# Antibody mutations at a thioredoxin surface

An arginine flanked by glycine and isoleucine sits in a loop of the target, a probable thioredoxin from Archaeoglobus fulgidus. The binder, an antibody Fv, covers this loop and a neighboring helix. All structures and binding effects here are computed, and none has been checked by experiment.

Target sequence: MVMMKLFTSPTCPYCPKAEKVVSKVAKEEGVLAINLPVNTDEGLKEALKFGIRGVPALVINDKYLILGVPDEGELRQLIRKLKGGEEYGAS

Starting design: VH: EVQLVQSGAEVKKPGSSVKVSCKASGGNFRNMLISWVRQAPGQGLEWMGGIVPLMGTGNYAQKFQGRVTITADESTSTAYMELSSLRSEDTAVYYCARNNWDTFDLDIWGQGTLVTVSS VL: NFMLTQPHSVSESPGKTVTISCTRSSGKIFRGALYWYQQRPGSAPTTVIYRGSNRPSGVPDRFSGSIDSSSNSASLTISGLKTEDEADYYCQSYDITTKVSVFGGGTKLTVL

Predicted starting complex, target first:
């Protein structure tokens, strides 16, 4: 299963673009995406768990970290790879 | 408008401790990421550690592990940095600074607190 | 742990261009966590570049930042150099794994 966690804030000028990219890829690929605002206690605690100190930031399957606005094509390719059970360095 | 106001200059003897305060006004203190950075005379900037008040615990640079304690008091919107077992090489200006969640940089700095360690 | 290495000093004439390097010792340099600060004597640092190449509001466009992956370094470039640019410049990065920040050693820019 693939899950995307997008960390945002209400004042972040680049977060709307990141939300659009993540939402589009999630819909196209049929995977889960949630927004975690860092101005909430839950969002902040989750961000700090991953060492995130700024937004937008994207965590995929609690493992793959992307800082900033993700590139749509690169994100799509990563999501498709993870849906197929791919792992880095193993094969 | 966020401002960080630090406590005044201190003169300390070797082997003692110092506790510098950093009072925040404006913004939401409990969610701020507050860093402590020092600068010895004529030297560069050195990150010591940081805290998010909501989390209650700090992260520290390895060099200061065991000598520095960073805390926050939400009721007074004040962060603290305590450095123990002071030596002459701890003479420096100590800054608190906020990380900006939107730009990732240290965007708001306190005025600095000179700590002089001399016998 | 990693270090950020900067030249100790650079100098150049008004109107010219200067470039200050910042080289990461281990692990790949990461644009998303690379910052430049200017510090004038007696003052706290101020940001001139965030996330590798972005300028805060109020920073002149003659300040620019770039990343060179092949040399594992970042550069701060100041074109049209003015005497007011004379200051100390620090790069800074954050290690997301160890959750520590690292400053470069600093570069004194002299405008002659």
């Amino acid at each position: 299963m693939v899950m995307m966690k997008l960390f945002t804030s209400p004042t972040c000028p680049y977060c709307p673009k990141a939300e659009k990219v993540v939402s589009k890829v999630a819909k196209e690929e049929g995977v889960l995406a949630i927004n975690l605002p860092v101005n909430t206690d839950e969002g902040l605690k989750e961000a700090l768990k991953f060492g995130i100190r700024g937004v937008p930031a994207l965590v995929i399957n609690d493992k793959y970290l992307i800082l900033g606005v993700p590139d749509e094509g690169e994100l799509r390719q990563l999501i498709r790879k993870l849906k197929g059970g791919e792992e880095y360095g193993a094969s | 408008e966020v401002q960080l106001v630090q406590s005044g200059a201190e003169v300390k003897k070797p082997g003692s401790s110092v506790k510098v305060s950093c009072k925040a006004s404006g913004g939401n203190f409990r969610n701020m990421l507050i860093s402590w950075v020092r600068q010895a005379p004529g030297q560069g900037l050195e990150w010591m550690g940081g805290i998010v008040p909501l989390m209650g615990t700090g992260n520290y640079a390895q060099k200061f592990q065991g000598r520095v304690t960073i805390t926050a008091d939400e009721s007074t919107s004040t962060a603290y940095m305590e450095l123990s077992s002071l030596r002459s090489e701890d003479t420096a200006v100590y800054y608190c600074a906020r990380n900006n969640w939107d730009t990732f940089d240290l965007d708001i700095w306190g005025q600095g607190t000179l700590v002089t360690v001399s016998s | 742990n990693f270090m950020l290495t900067q030249p100790h000093s650079v100098s150049e004439s008004p109107g010219k261009t200067v470039t200050i390097s910042c080289t990461r010792s281990s692990g790949k340099i990461f644009r998303g966590a690379l910052y430049w600060y200017q510090q004038r004597p007696g003052s706290a640092p101020t940001t001139v570049i965030y996330r590798g190449s972005n300028r805060p509001s109020g920073v002149p466009d003659r300040f620019s930042g770039s990343i060179d992956s092949s040399s594992n370094s970042a550069s701060l470039t100041i074109s049209g150099l003015k005497t007011e640019d004379e200051a100390d410049y620090y790069c800074q990065s954050y290690d997301i794994t160890t959750k520590v920040s690292v400053f470069g050693g600093g570069t004194k820019l002299t405008v002659l």

Numbering is sequential along each chain. Binder residues are marked heavy or light, and all others belong to the target. Each design is built on and compared with the reference, the best design so far.

## Heavy Met55→Leu/Trp101→Phe

What do smaller side chains in CDR-H2 and CDR-H3 do?

The design scores below the reference. Heavy Met55 originally rests on Lys45 and Leu48, while heavy Trp101 spans the helix and the Arg53 loop. The mutant has no reliable placement, so its contacts cannot explain the loss.

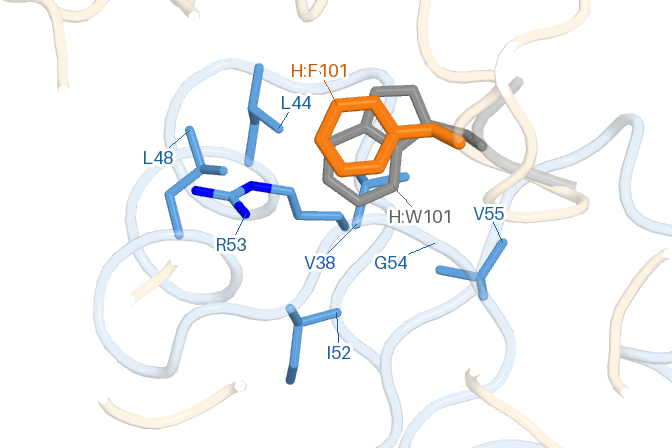
Heavy Trp101→Phe, with the old side chain gray, the new orange, and target residues including Leu44 and Arg53 blue. Here and below, any dashes link polar atoms that lie close in one sampled model; the discussion ignores those that don't recur across predictions.

## Light Lys99→Leu

Can leucine replace this CDR-L3 lysine?

The mutation is computed to be strongly unfavorable. Light Lys99 lies against Gly51, whereas the leucine design cannot be positioned with confidence, leaving the cause uncertain.

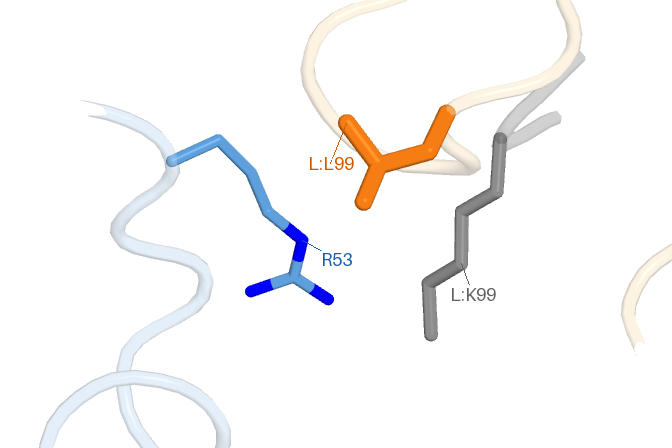
Light Lys99→Leu near Arg53, with the old binder overlaid on the new pose.

## Heavy Asn99→Leu

How does leucine fare in CDR-H3?

The modelled interface improves, and this becomes the reference. Both side chains only graze Arg53, but the binder shifts. Heavy Asp102 gains hydrogen bonds at Ser9 and Thr11, while heavy Arg30 loses its salt bridge to Asp41. The benefit may therefore be indirect.

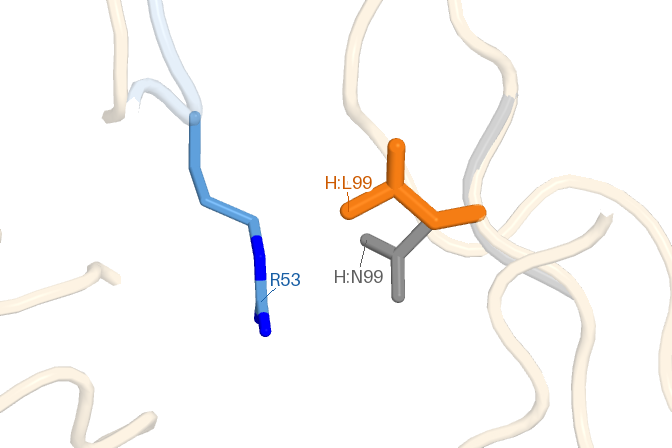
Heavy Asn99→Leu beside Arg53, with the old binder overlaid on the new pose.

## Heavy Asn31→His/light Phe30→Asn

What happens when both CDR1 loops change?

The pair scores above the reference and is kept. Heavy His31 retains the asparagine's Leu44 contact, reaches Asn39 and Thr40, and hydrogen-bonds to Asp41. Light Asn30 largely gives up phenylalanine's packing on Gly54, Val55 and Leu67. The binder shifts again, restoring the heavy Arg30 salt bridge and undoing heavy Asp102's recent gains. Histidine's polar ring plausibly suits its polar neighbors, but neither mutation is isolated.

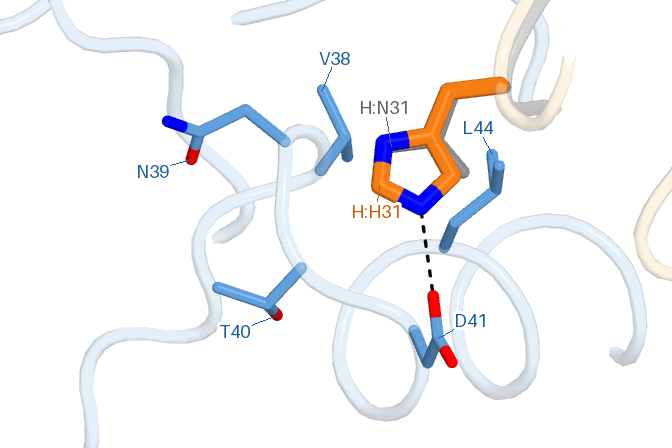
Heavy Asn31→His near Asn39 and Asp41, with the old binder overlaid on the new pose.

## Heavy Val52→Met

Does a longer side chain suit this CDR-H2 position?

The design scores far below the reference. Heavy Val52 sits against Leu44 and Leu48, and methionine yields no dependable pose. Space beside the helix may be limited.

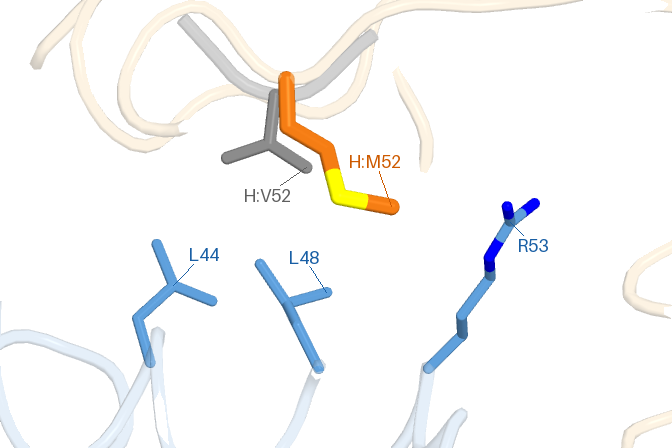
Heavy Val52→Met with Leu44, Leu48 and Arg53.

## Heavy Met55→Leu/Trp101→Phe

How does this pair behave on the present reference?

It scores about level and is not kept. Heavy Leu55 holds Leu48 but loses Lys45. Heavy Phe101 preserves the backbone hydrogen bond to target Val55, though its smaller ring misses Ala47, Leu48 and Ile52. The pair's cost apparently depends on the surrounding sequence.

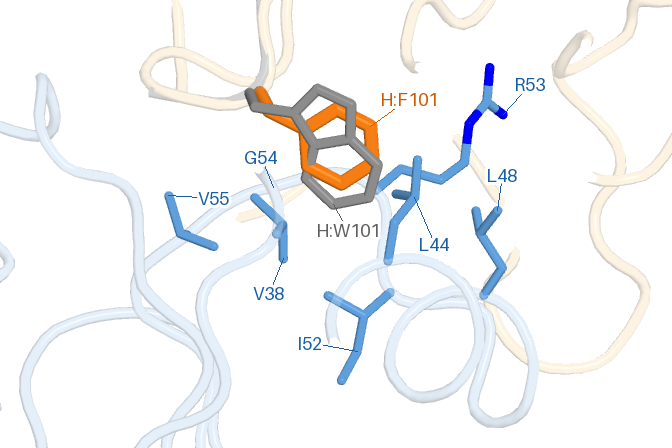
Heavy Trp101→Phe with Val38, Leu44 and Arg53.

## Heavy His31→Arg

What does a positive charge do here?

The modelled interface deteriorates. Arginine trades histidine's Asp41 hydrogen bond for a salt bridge and bonds to the Asn39 backbone, while heavy Val52 loses Leu44. These mostly attractive contacts do not readily explain the decline.

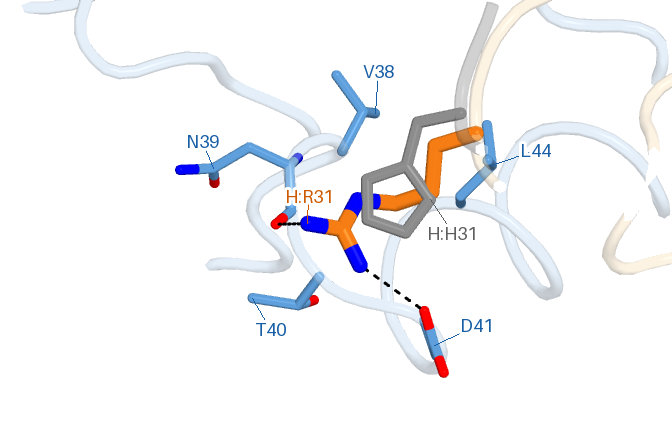
Heavy His31→Arg with Asn39, Thr40 and Asp41.

## Light Ala33→Leu

What comes of enlarging this CDR-L1 alanine?

The mutation is computed to be favorable and joins the reference. Alanine has no lasting target contact, whereas leucine reaches Leu67 on a strand. This hydrophobic pairing probably outweighs light Ile96's lost contact with Ile52.

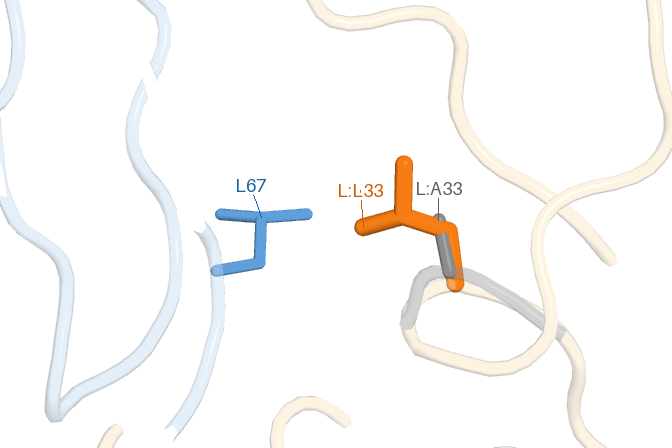
Light Ala33→Leu beside Leu67.

## Heavy Met55→Val/light Ser101→Asp

How do a shorter hydrophobe and a new acid combine?

They score slightly above the reference, and both carry forward. Light Asp101 forms a salt bridge with Arg53, which serine only brushes. Heavy Val55 loses Lys45 and scarcely reaches Leu48. The charge pair may offset the lost packing, though the effects are not separated.

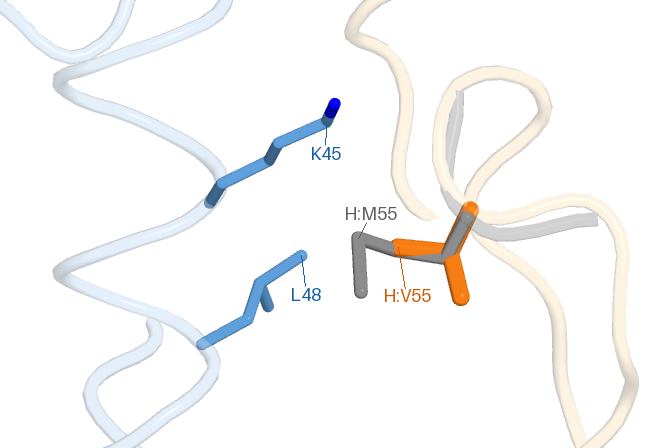
Heavy Met55→Val with Lys45 and Leu48.

## Heavy Trp101→Phe/light Tyr94→Asp

What if an aromatic residue changes in each CDR3?

The combination is computed to be unfavorable. Heavy Phe101 loses Ala47, Leu48, Ile52 and Gly54. Light Asp94 gains a salt bridge to Arg53 but forfeits tyrosine's packing and hydrogen bond at Gly51. Either mutation could be responsible.

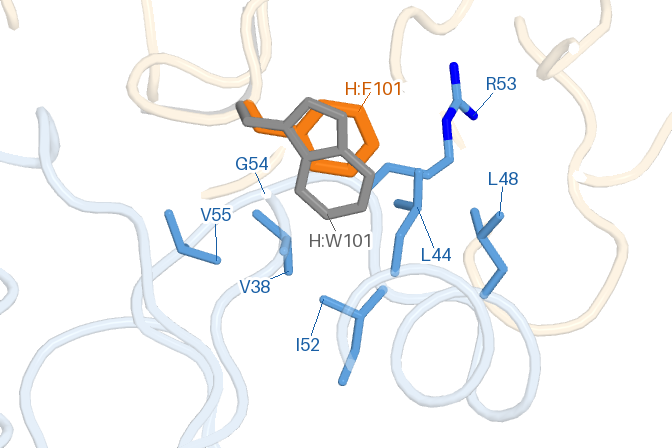
Heavy Trp101→Phe with Leu48, Ile52 and Gly54.

## Heavy Leu99→Lys/light Tyr94→Ile

Do lysine and isoleucine suit these positions?

The modelled interface deteriorates sharply. Both original residues lie against Arg53, but heavy Lys99 makes no stable contact, and light Ile94 merely skims it and loses the Gly51 hydrogen bond. Repulsion between lysine and arginine may contribute.

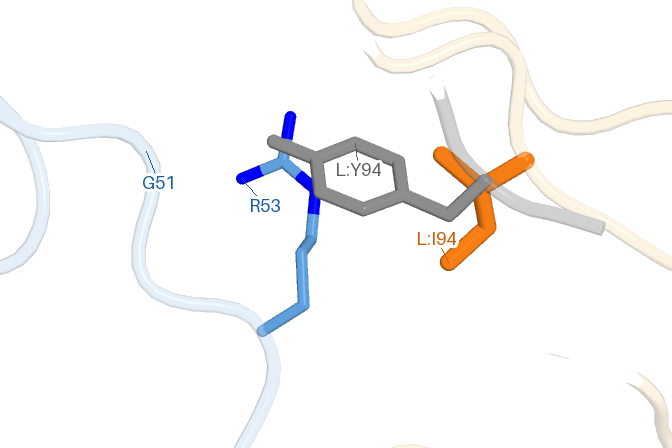
Light Tyr94→Ile with Gly51 and Arg53.

## Heavy His31→Leu/Val52→Trp

What does more hydrophobic bulk in CDR-H1 and CDR-H2 bring?

This design scores far below the reference. Heavy Leu31 cannot make histidine's hydrogen bonds to Asn39 and Asp41. Heavy Trp52 keeps valine's partners and adds Arg53. Lost polar bonding and crowding are both plausible causes.

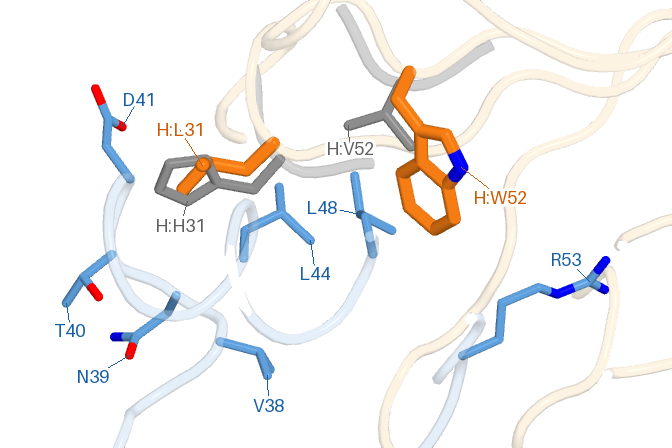
Heavy His31→Leu/Val52→Trp with Asp41, Leu44, Leu48 and Arg53.

## Heavy Leu106→Phe

Does a ring late in CDR-H3 matter?

The modelled interface is about unchanged, and the reference stays. Leucine has no consistent target contact and phenylalanine only grazes Arg53, suggesting a peripheral position.

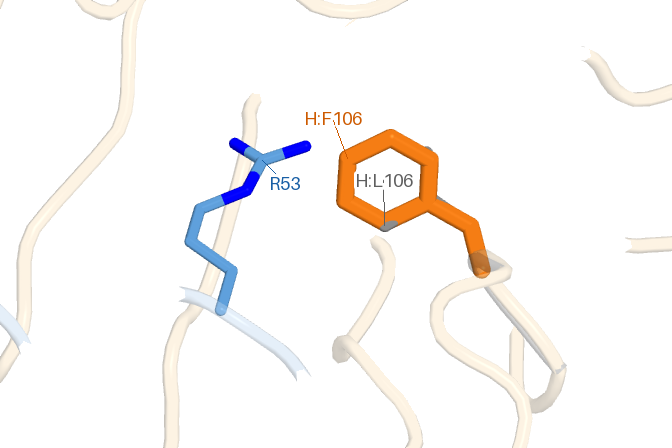
Heavy Leu106→Phe near Arg53.

## Light Tyr94→Asp

What does this aspartate do alone?

It scores below the reference. The Arg53 salt bridge forms again, but the hydrogen bond to the Gly51 backbone disappears, and light Lys99 also leaves Gly51. Tyrosine's reach and hydroxyl seem more useful than another acid for an arginine already paired with light Asp101.

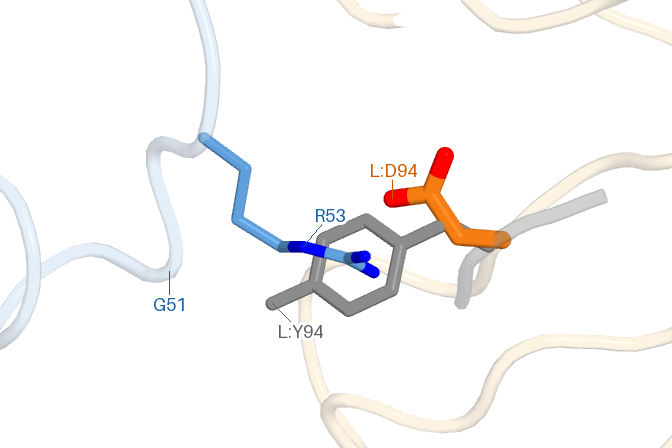
Light Tyr94→Asp with Gly51 and Arg53.

## Heavy Trp101→Phe/Leu106→Phe

How do these two phenylalanines fare together?

They are computed to be roughly neutral and are not adopted. Heavy Phe101 keeps Leu44, Arg53 and the backbone bond to target Val55 but sheds tryptophan's other packing. Heavy Phe106 again just brushes Arg53. The contacts leave unclear why the smaller footprint costs so little.

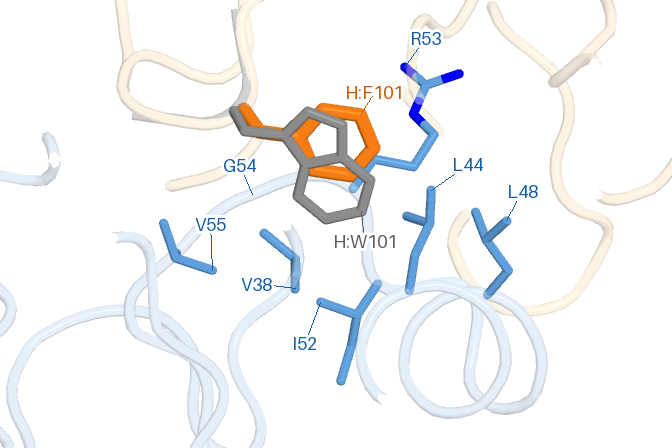
Heavy Trp101→Phe with target Leu44, Arg53 and Val55.

## Heavy Asp102→Tyr

Can tyrosine stand in for this CDR-H3 acid?

It scores on a par with the reference, which is retained. Tyrosine likewise hydrogen-bonds to Ser9 and Thr11 and lies against Cys12 and Pro13, adding contact with target Val55. Hydrogen bonding may matter more here than charge.

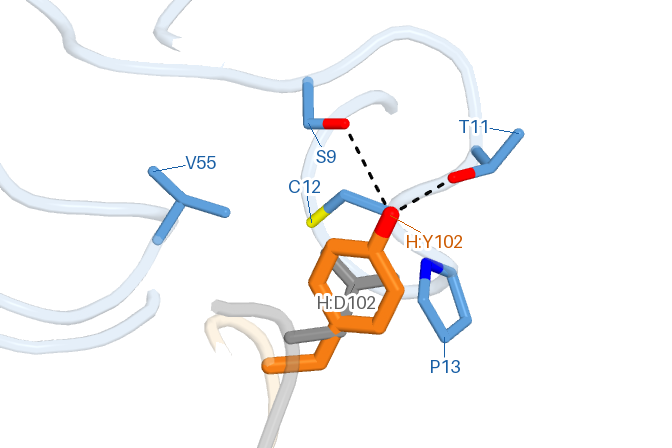
Heavy Asp102→Tyr with Ser9, Thr11, Cys12 and Pro13.

## Heavy Trp101→Phe/light Ile96→Arg

What if the smaller ring comes with an arginine in CDR-L3?

The modelled interface deteriorates. Heavy Phe101 again covers less of the helix. Light Arg96 bonds to the Phe50 backbone but loses isoleucine's Leu67 contact, and light Tyr94 loses its Gly51 hydrogen bond. A charge may fit poorly beside the strand leucines, although it is not tested alone.

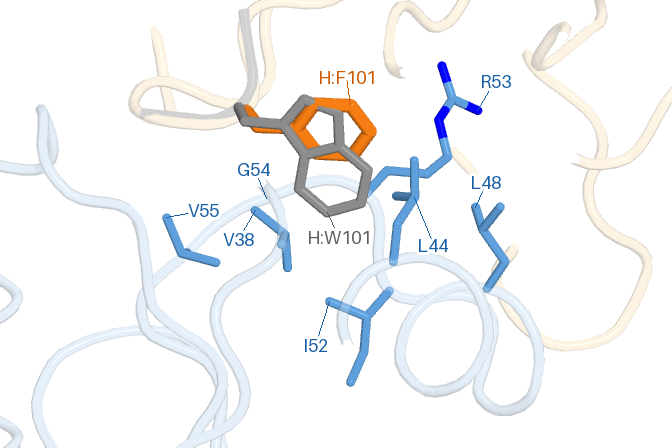
Heavy Trp101→Phe with Leu44, Arg53 and Gly54.

## Heavy Phe104→Ser

What follows from swapping this CDR-H3 ring for serine?

The design scores above the reference and replaces it. Phenylalanine covers target Gly54 and Val55, whereas serine only skims Arg53 and Gly54. Backbone hydrogen bonds from the target appear elsewhere: Val55 to light Arg51, and Cys12 to heavy Asp102. Removing bulk may let these polar neighbors settle closer.

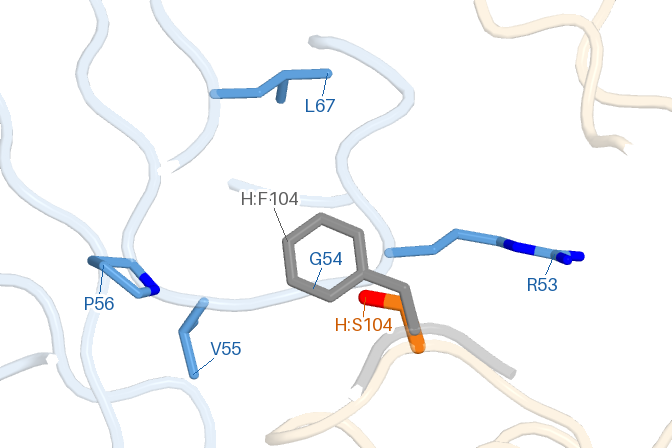
Heavy Phe104→Ser with target Arg53, Gly54 and Val55.

## What does this target want from a binder?

The best design combines heavy Asn31→His/Met55→Val/Asn99→Leu/Phe104→Ser with light Phe30→Asn/Ala33→Leu/Ser101→Asp. It scores far above the start, and its interface is predicted with confidence.

Final design: VH: EVQLVQSGAEVKKPGSSVKVSCKASGGNFRHMLISWVRQAPGQGLEWMGGIVPLVGTGNYAQKFQGRVTITADESTSTAYMELSSLRSEDTAVYYCARLNWDTSDLDIWGQGTLVTVSS VL: NFMLTQPHSVSESPGKTVTISCTRSSGKINRGLLYWYQQRPGSAPTTVIYRGSNRPSGVPDRFSGSIDSSSNSASLTISGLKTEDEADYYCQSYDITTKVDVFGGGTKLTVL

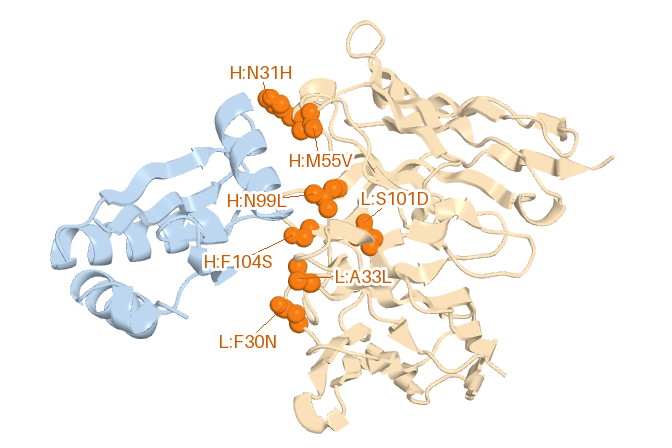
The final complex, with the target pale blue, the binder pale orange and mutated side chains as orange spheres.

The predictions favor surrounding Arg53 with heavy Leu33, heavy Leu99 and light Tyr94, with an acid at light 101 to pair its charge. An aromatic residue at heavy 101 links that loop to the helix and bonds to target Val55 through its backbone. Tryptophan covers the most surface, though some phenylalanine combinations score level.

Around this center, the models prefer histidine at heavy 31 near Asp41, compact valine at heavy 52, and aliphatic side chains at light 33 and light 96 against Leu67. They also favor small serine at heavy 104, and accept either aspartate or tyrosine as a hydrogen-bonding partner at heavy 102.

They disfavor bulk at heavy 52, leucine in place of light Lys99, and losing light Tyr94. A new salt bridge is not enough by itself: at heavy 31 and light 94, it comes with a poorer predicted interface.